Nanobody recognition of a HicA family toxin

A surface that mixes hydrocarbon with charge poses a problem for any binder, which must cover the nonpolar groups without stranding the polar ones away from water. The site on this bacterial type II toxin-antitoxin HicA family toxin was such a surface: helices bearing leucine, alanine and arginine, flanked by loops. The structures described here were predicted, and every verdict on binding was calculated from them rather than measured.

The target sequence was: MSKLPRDVPGDQLIRALARAGWYQNHQVGSHVTLRHNEKPGKKLVIPVHPGRSLKPKILQRILREAELTIERPKELL

The starting nanobody was: QVQLQESGGGLVQAGGSLRLSCAASGRTYSIAQMGWFRQAPGKEREFVATIIVKIGLTYYTDSVKGRFTISRDNAKNTVYLQMNSLKPDDTAVYYCAAARSVTLETDDEGRYNYWGQGTQVTVSS

Backbone model:
Amino acid sequence: MSKLPRDVPGDQLIRALARAGWYQNHQVGSHVTLRHNEKPGKKLVIPVHPGRSLKPKILQRILREAELTIERPKELL
Amino acid sequence: QVQLQESGGGLVQAGGSLRLSCAASGRTYSIAQMGWFRQAPGKEREFVATIIVKIGLTYYTDSVKGRFTISRDNAKNTVYLQMNSLKPDDTAVYYCAAARSVTLETDDEGRYNYWGQGTQVTVSS
Repeated sequence: MSKLPRDVPGDQLIRALARAGWYQNHQVGSHVTLRHNEKPGKKLVIPVHPGRSLKPKILQRILREAELTIERPKELL
Repeated sequence: QVQLQESGGGLVQAGGSLRLSCAASGRTYSIAQMGWFRQAPGKEREFVATIIVKIGLTYYTDSVKGRFTISRDNAKNTVYLQMNSLKPDDTAVYYCAAARSVTLETDDEGRYNYWGQGTQVTVSS
């Protein structure tokens, strides 16, 4: 198989990030803001659209912002 | 500095189930991602499934989606591959692999730093 993961809905990512301590602070429209008690000043903004998955570049950005290190050949964008 | 030990392989009839385990030992705190690969006779080793340890996010190759589930226990030292609805085409040696860093190139063997010795799964008709 090959490339960046597809088929990760925003709500699935929110549930996964909760396991790392990211909780829902508030939501504006389709955008959910997560915060972390041990990371003051940091926030994640997750688009949640029913029936749609996150674009791979958005997923990559959110994981990077959550301080989950992603090692890749030539640096994934 | 990390050792991986697979178990749970064996012979099973088509339509059956098996659960593979991969126990990690050593410096397990350094493991960010774990996965399963398999190699059938005469074929190249291929990606099966992976899990990002800290958040439990999983990815699967298309041919096993809906039939296989990767998971880990609460101690986070052991990863499982529950294999349901097995087919003869699933016959292979299954390898556990672990990465020190999260990678979205989940099927790239070079991203995984540690490998087990493999466990044979044979699915008969």

Residues were numbered sequentially along each chain, without an antibody numbering scheme. In the starting model, the binder's CDR2 loop laid Ile55 against the target's Ala16, Leu17 and Leu68. From CDR3, Val102 made backbone hydrogen bonds with target Thr69 and Glu71, while Leu104 touched target Pro5, Gln60, Leu63 and Ile70. Framework Lys65 formed a salt bridge with target Asp7. Each design was made from, and compared with, the best one so far, called the parent.

Y59F, in CDR2, was predicted to improve binding greatly. Tyr59 had rested on the target's Pro5, and Phe59 covered both Pro5 and Val8. The change removed only a hydroxyl, which suggested that this nonpolar patch suited a ring with no polar group to satisfy. This design became the parent.

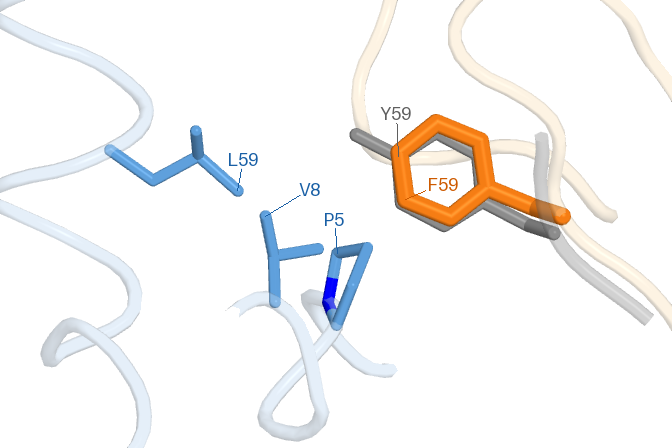
Y59F beside target Pro5, Val8 and Leu59, with the old side chain gray, the new one orange and target residues blue. Each close-up shows one of several predicted models, with close polar atoms joined by dashes; the text counts only contacts that most of the models share.

G56E/T106L ranked higher and was carried forward. In CDR2, Gly56 had only grazed target Arg19, whereas Glu56 lay against it and formed a salt bridge. In CDR3, Thr106 had lacked a steady partner, whereas Leu106 reached target Pro5. Both the charge pairing and the added nonpolar contact were plausible gains, but their shares could not be separated.

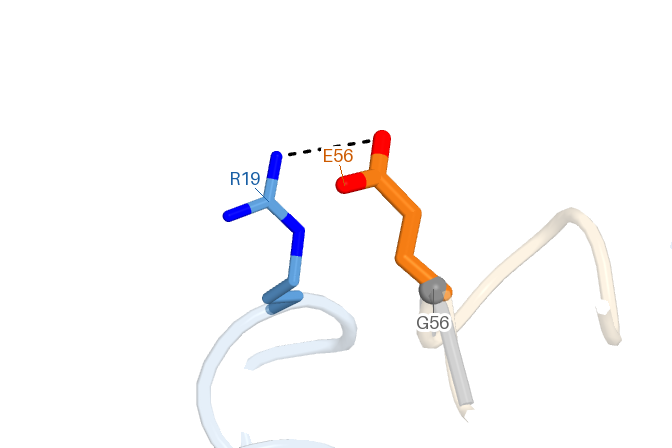
G56E beside target Arg19.

R27Q/I55V was disfavored by the calculation. Position 27, in CDR1, made no lasting target contact with either side chain. Val55 met the same target residues as Ile55, namely Ala16, Leu17 and Leu68, and added a hydrogen bond from its backbone to Arg19. The contacts offered no clear cause, although valine has one carbon fewer with which to fill the site.

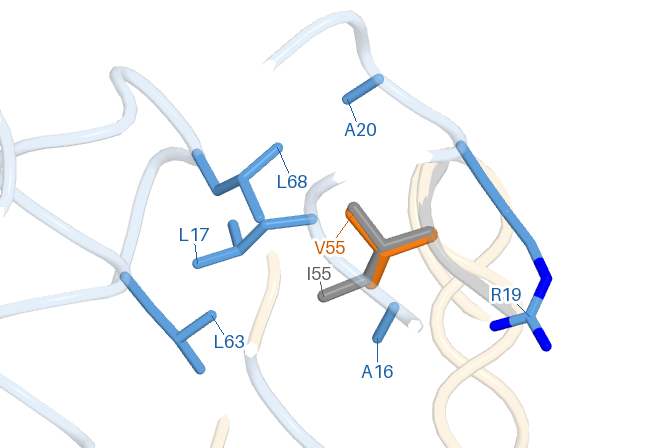
I55V among target Ala16, Leu17, Arg19 and Leu68.

With A32G/I55V, the modelled interface deteriorated sharply. Val55 again kept its nonpolar partners and bonded to target Arg19, while neither Ala32 nor Gly32 in CDR1 engaged the target. Glycine may have loosened the loop, an effect that contacts alone would not reveal.

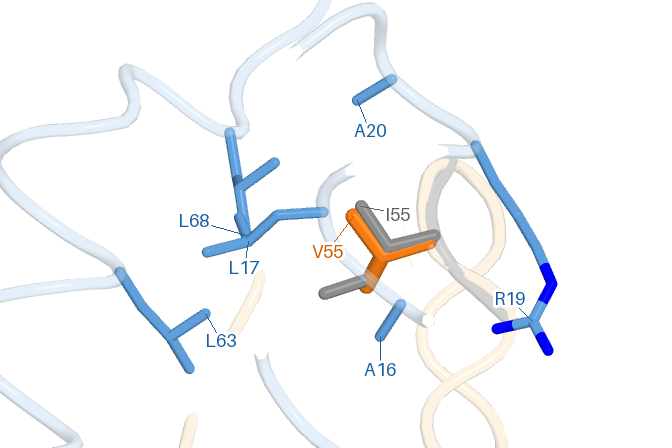
I55V with target Ala16, Leu17, Leu63 and Leu68.

I55V/S101P ranked far lower than the parent. Val55 behaved as before. In CDR3, Ser101 had brushed the target's Thr69, Ile70 and Glu71, and Pro101 brushed only Thr69. Proline restricts the backbone and removes an amide hydrogen, which may have been awkward immediately before the backbone pairing at binder Val102.

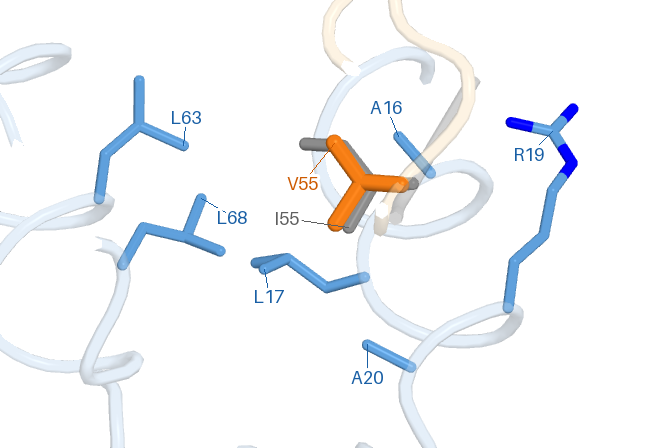
I55V near target Ala16, Leu17, Ala20 and Leu68.

A32G/K54Q was predicted to impair binding. Position 32 remained off the interface, and Gln54 in CDR2 lay against target Ala20 and Leu68 just as Lys54 had. The contacts did not explain the loss or assign it to either change.

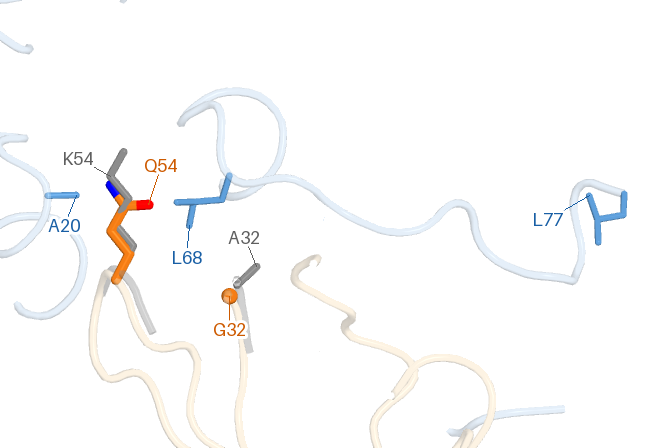
K54Q and A32G, with target Ala20, Leu68 and Leu77.

The calculation disfavored F59Y/S101R. Arg101 replaced the glancing contacts of serine with packing on target Thr69 and Glu71, a salt bridge to Glu71 and a hydrogen bond to the Ile70 backbone. Binder Glu105 and Asp107 also reached target Pro73 and Lys3, respectively. However, binder Leu104 lost target Leu63, and Asp107 lost its hydrogen bond to target Ser2. Tyr59 touched both Pro5 and Val8, as Phe59 had, so the earlier advantage of phenylalanine probably owed more to the absent hydroxyl than to reaching Val8. The restored hydroxyl or the disturbed CDR3 could have outweighed the new bonds.

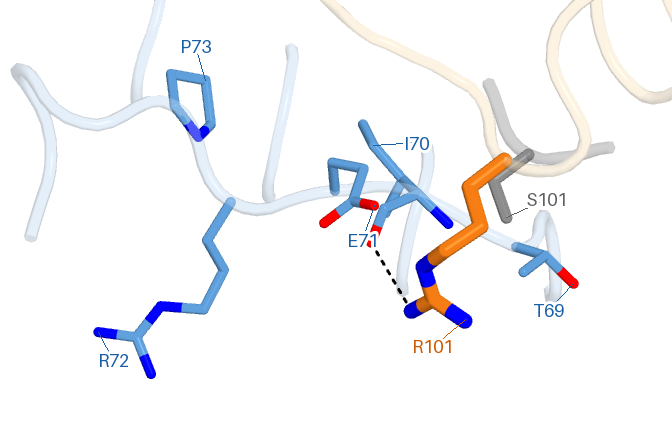
S101R beside target Thr69, Ile70 and Glu71.

I55V alone ranked lower. Valine retained target Ala16, Leu17 and Leu68 and made the backbone bond to Arg19, while binder Asp107 lost its packing on target Ser2. The shorter side chain was thus a liability by itself, probably because it filled the nonpolar site less completely. The steeper falls with A32G and S101P suggested that those changes had carried costs of their own.

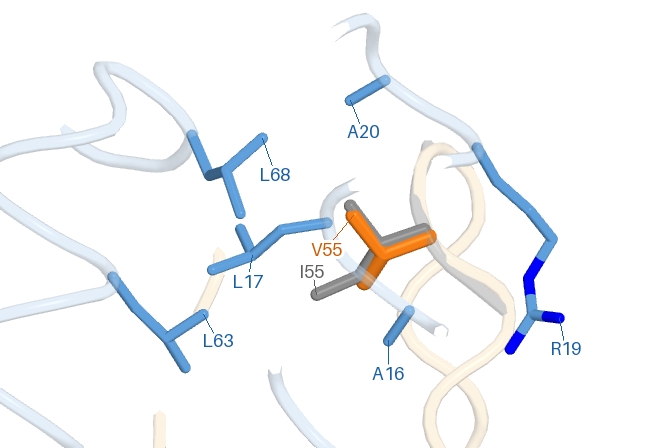
I55V against target Ala16, Leu17 and Leu68.

R27N/D108P caused the modelled interface to deteriorate markedly. Position 27 still had no partner, and Pro108 in CDR3 gave up the faint contact of Asp108 with target Ser2. The binder shifted, bringing its Leu106 onto target Lys3. Its Val102 lost both the backbone bond with target Thr69 and the packing on Ile70, and its Asp107 lost the bond to Ser2. Proline may have reshaped CDR3, though it was not tested alone.

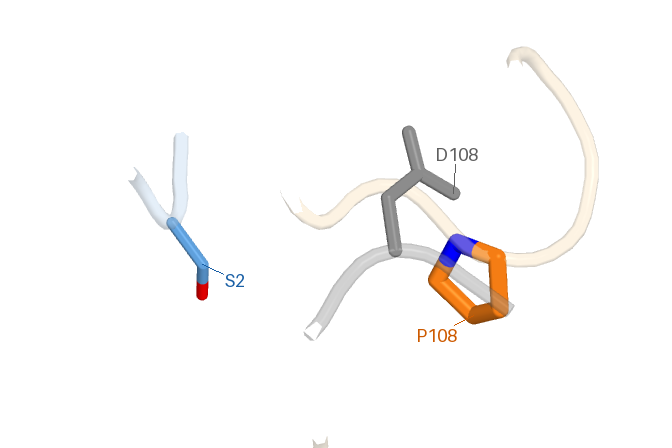
D108P near target Ser2.

E56S/V102D ranked far lower, and no reliable binding arrangement emerged. In the parent, Glu56 had paired with target Arg19, while Val102 had packed on target Leu68 and Ile70 and bonded to the Thr69 backbone. Serine could not supply the salt bridge, and aspartate would have put a charge against hydrocarbon. Either could have been responsible.

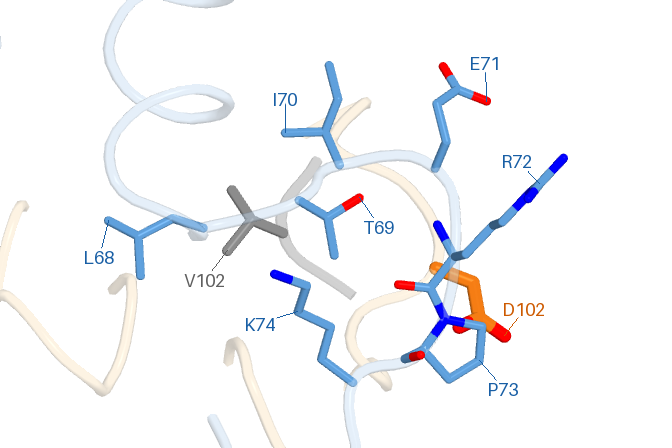
V102D laid onto the parent's pose, near target Leu68, Thr69 and Ile70.

K54Q/T103V was favored by the calculation and became the parent. Lys54 had packed on target Ala20 and Leu68; Gln54 kept Ala20 and hydrogen-bonded to the Thr69 backbone. Neither Thr103 nor Val103 in CDR3 held a steady contact. The binder settled differently, with its Tyr29 on target Arg72, its framework Phe47 on Lys3, and its Leu57 moving from Ala16 to Val8. Binder Val102 gave up the Thr69 bond and the Ile70 contact, so these were evidently replaceable. Since K54Q had accompanied a loss when paired with A32G, its value may have depended on context, and the gain could be credited only to the pair.

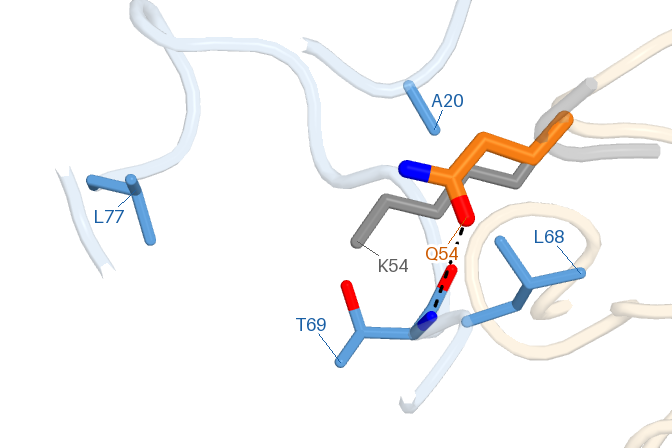
K54Q with target Ala20, Leu68 and Thr69.

L57S/F59V was predicted to impair binding severely, and the complex could not be placed with confidence. In the parent, Leu57 had covered target Val8, and Phe59 had covered target Pro5, Val8 and Leu59. Shrinking both CDR2 side chains, and making one polar, probably removed too much cover from this patch.

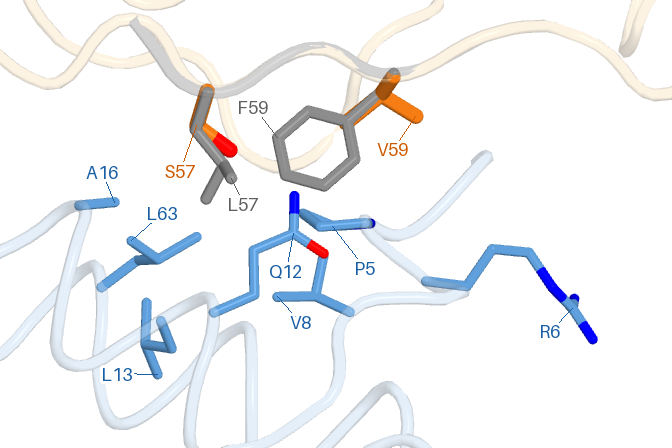
L57S/F59V laid onto the parent's pose, with target Pro5, Val8 and Leu13.

I55T/L57G was strongly disfavored and likewise gave no dependable pose. Ile55 had packed on target Ala16, Leu17 and Leu68 and bonded through its backbone to Arg19, while Leu57 had met target Val8. Threonine is smaller and more polar than isoleucine, and glycine has no side chain, so two nonpolar supports were presumably weakened together.

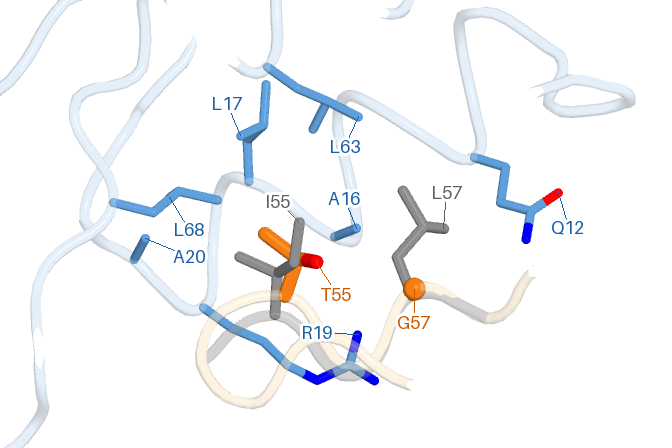
I55T/L57G laid onto the parent's pose, with target Ala16, Leu17 and Leu68.

With L104F, the modelled interface deteriorated. The ring touched target Gln60, Leu63 and Arg64, as leucine had, but the hydrogen bond from the binder's backbone to Gln60 disappeared. The larger, flatter side chain may have held CDR3 too far from the helix for that bond to form.

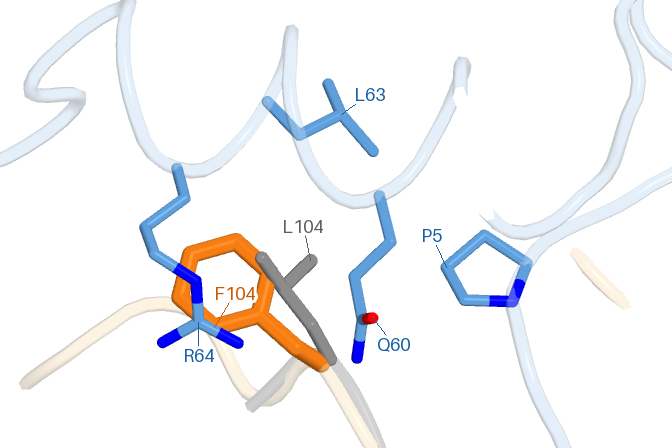
L104F against target Gln60, Leu63 and Arg64.

L57V/L106S ranked much lower. Val57 only skimmed target Val8 and Ala16, where leucine had packed on Val8. Ser106 preserved the backbone pairing with target Lys3 but lost the packing of Leu106 on Lys3, Leu4 and Pro5. Binder Phe47 also left Lys3. New contacts from binder Ile52 to target Leu63 and from Glu105 to Ser2 did not compensate, suggesting that the lost nonpolar reach mattered more.

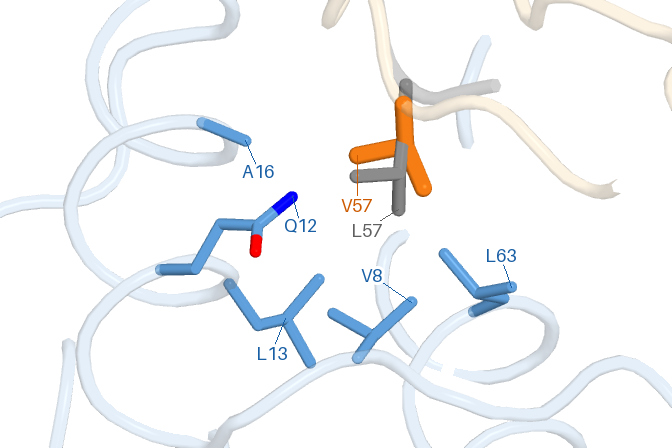
L57V near target Val8 and Ala16.

S30K/L106Y was predicted to impair binding. Position 30 in CDR1 had no steady contact before or after. Tyr106 kept target Lys3 and Pro5 but lost Leu4 and the backbone pairing with Lys3. The pose moved, so that binder Gln54, Ser101 and Val102 gained packing on target Leu68, Glu71 and Thr69, while binder Phe47, Leu57 and Leu104 lost Lys3, Val8 and Leu63, respectively. Tyrosine may have been too bulky to lie close along the target's N-terminal segment.

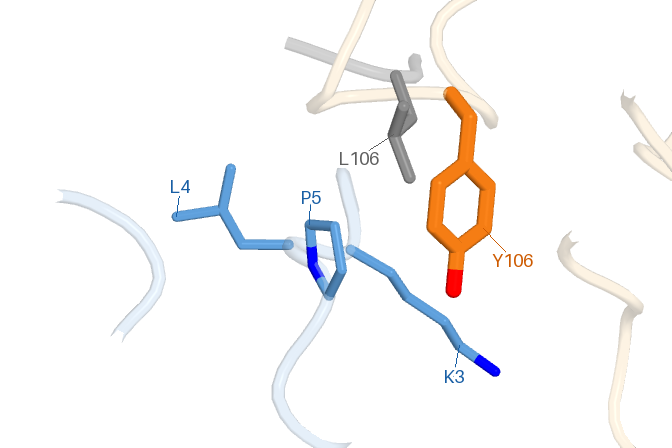
L106Y beside target Lys3, Leu4 and Pro5.

R100S/D107E, both in CDR3, ranked lower. Ser100 brushed target Ile70, where Arg100 had made no steady contact. Asp107 had packed on target Ser2 and Lys3 and hydrogen-bonded to the Lys3 backbone, whereas Glu107 only grazed Met1 and Lys3. Binder Phe47 again lost Lys3. The extra methylene may have misplaced the carboxylate, although R100S could also have contributed.

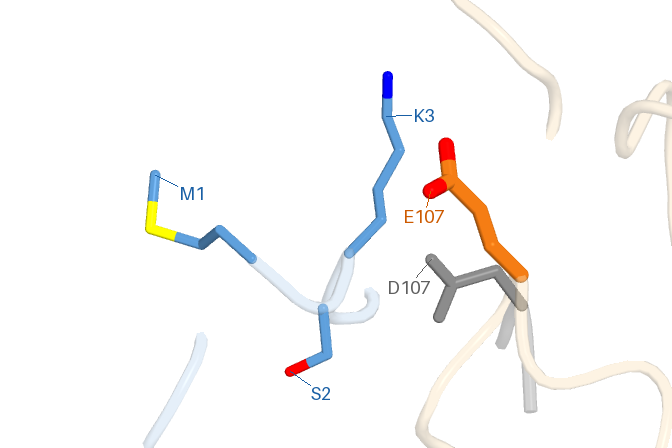
D107E near target Met1, Ser2 and Lys3.

The calculation strongly disfavored Y29L/L104D. In CDR1, Tyr29 had lain on target Arg72 and Pro73, while Leu29 scarcely reached Ile70. Asp104 touched target Leu4 and Gln60 and hydrogen-bonded to Gln60, but abandoned Leu63 and Arg64. Binder Ile52 picked up Leu63, yet binder Phe47 and Glu105 lost their packing on target Lys3 and Ser2, and Leu106 lost its backbone bond with Lys3. A short, charged side chain seemed a poor substitute for leucine, though the missing aromatic ring may have shared the cost.

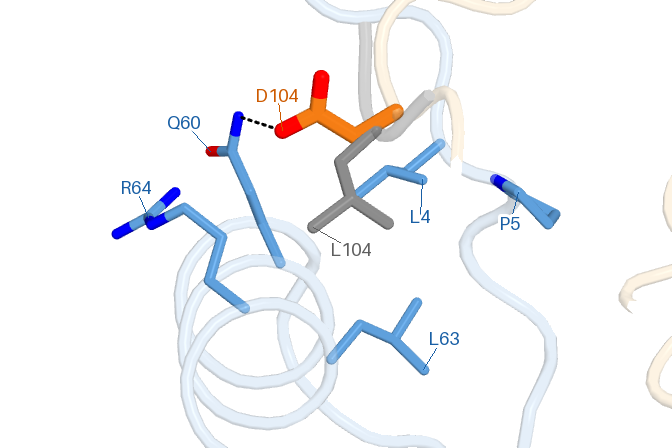
L104D among target Leu4, Gln60, Leu63 and Arg64.

The best design overall carried Y59F, G56E/T106L and K54Q/T103V. It ranked far higher than the starting nanobody, and its interface was predicted with confidence.

Its sequence was: QVQLQESGGGLVQAGGSLRLSCAASGRTYSIAQMGWFRQAPGKEREFVATIIVQIELTFYTDSVKGRFTISRDNAKNTVYLQMNSLKPDDTAVYYCAAARSVVLELDDEGRYNYWGQGTQVTVSS

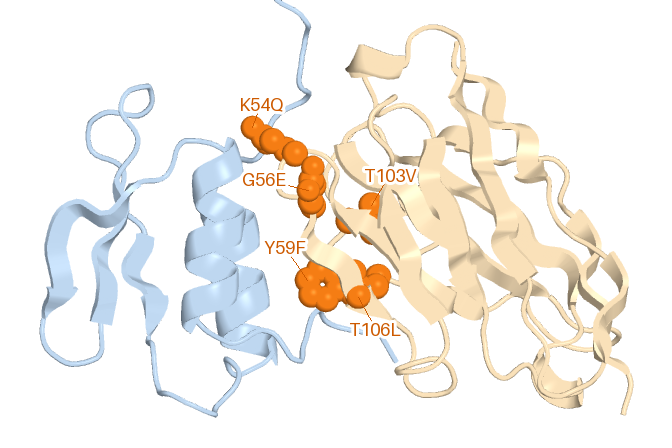
The whole final complex, with the target pale blue, the binder pale orange and side chains that differ from the start as orange spheres.

The predictions favored nonpolar side chains of closely matched size at the core of this interface. Single changes supported phenylalanine over tyrosine at binder position 59, facing target Pro5 and Val8; isoleucine over valine at 55, facing Ala16, Leu17 and Leu68; and leucine over phenylalanine at 104, facing Gln60, Leu63 and Arg64. Paired changes pointed less directly to leucine at 57 for target Val8, leucine at 106 for Lys3 to Pro5, valine at 102 for Leu68, and tyrosine at 29 for Arg72 and Pro73.

Around that core, the favored model used polar groups with specific partners: binder Glu56 with target Arg19, Lys65 with Asp7, and Gln54 and Asp107 with the backbones of Thr69 and Lys3. The calculations disfavored designs that shortened the nonpolar side chains or made them polar, put aromatic rings at 104 or 106, or introduced proline at 101 or 108 or glycine at 32. In these models, an added hydrogen bond or salt bridge generally failed to make up for poorer nonpolar packing.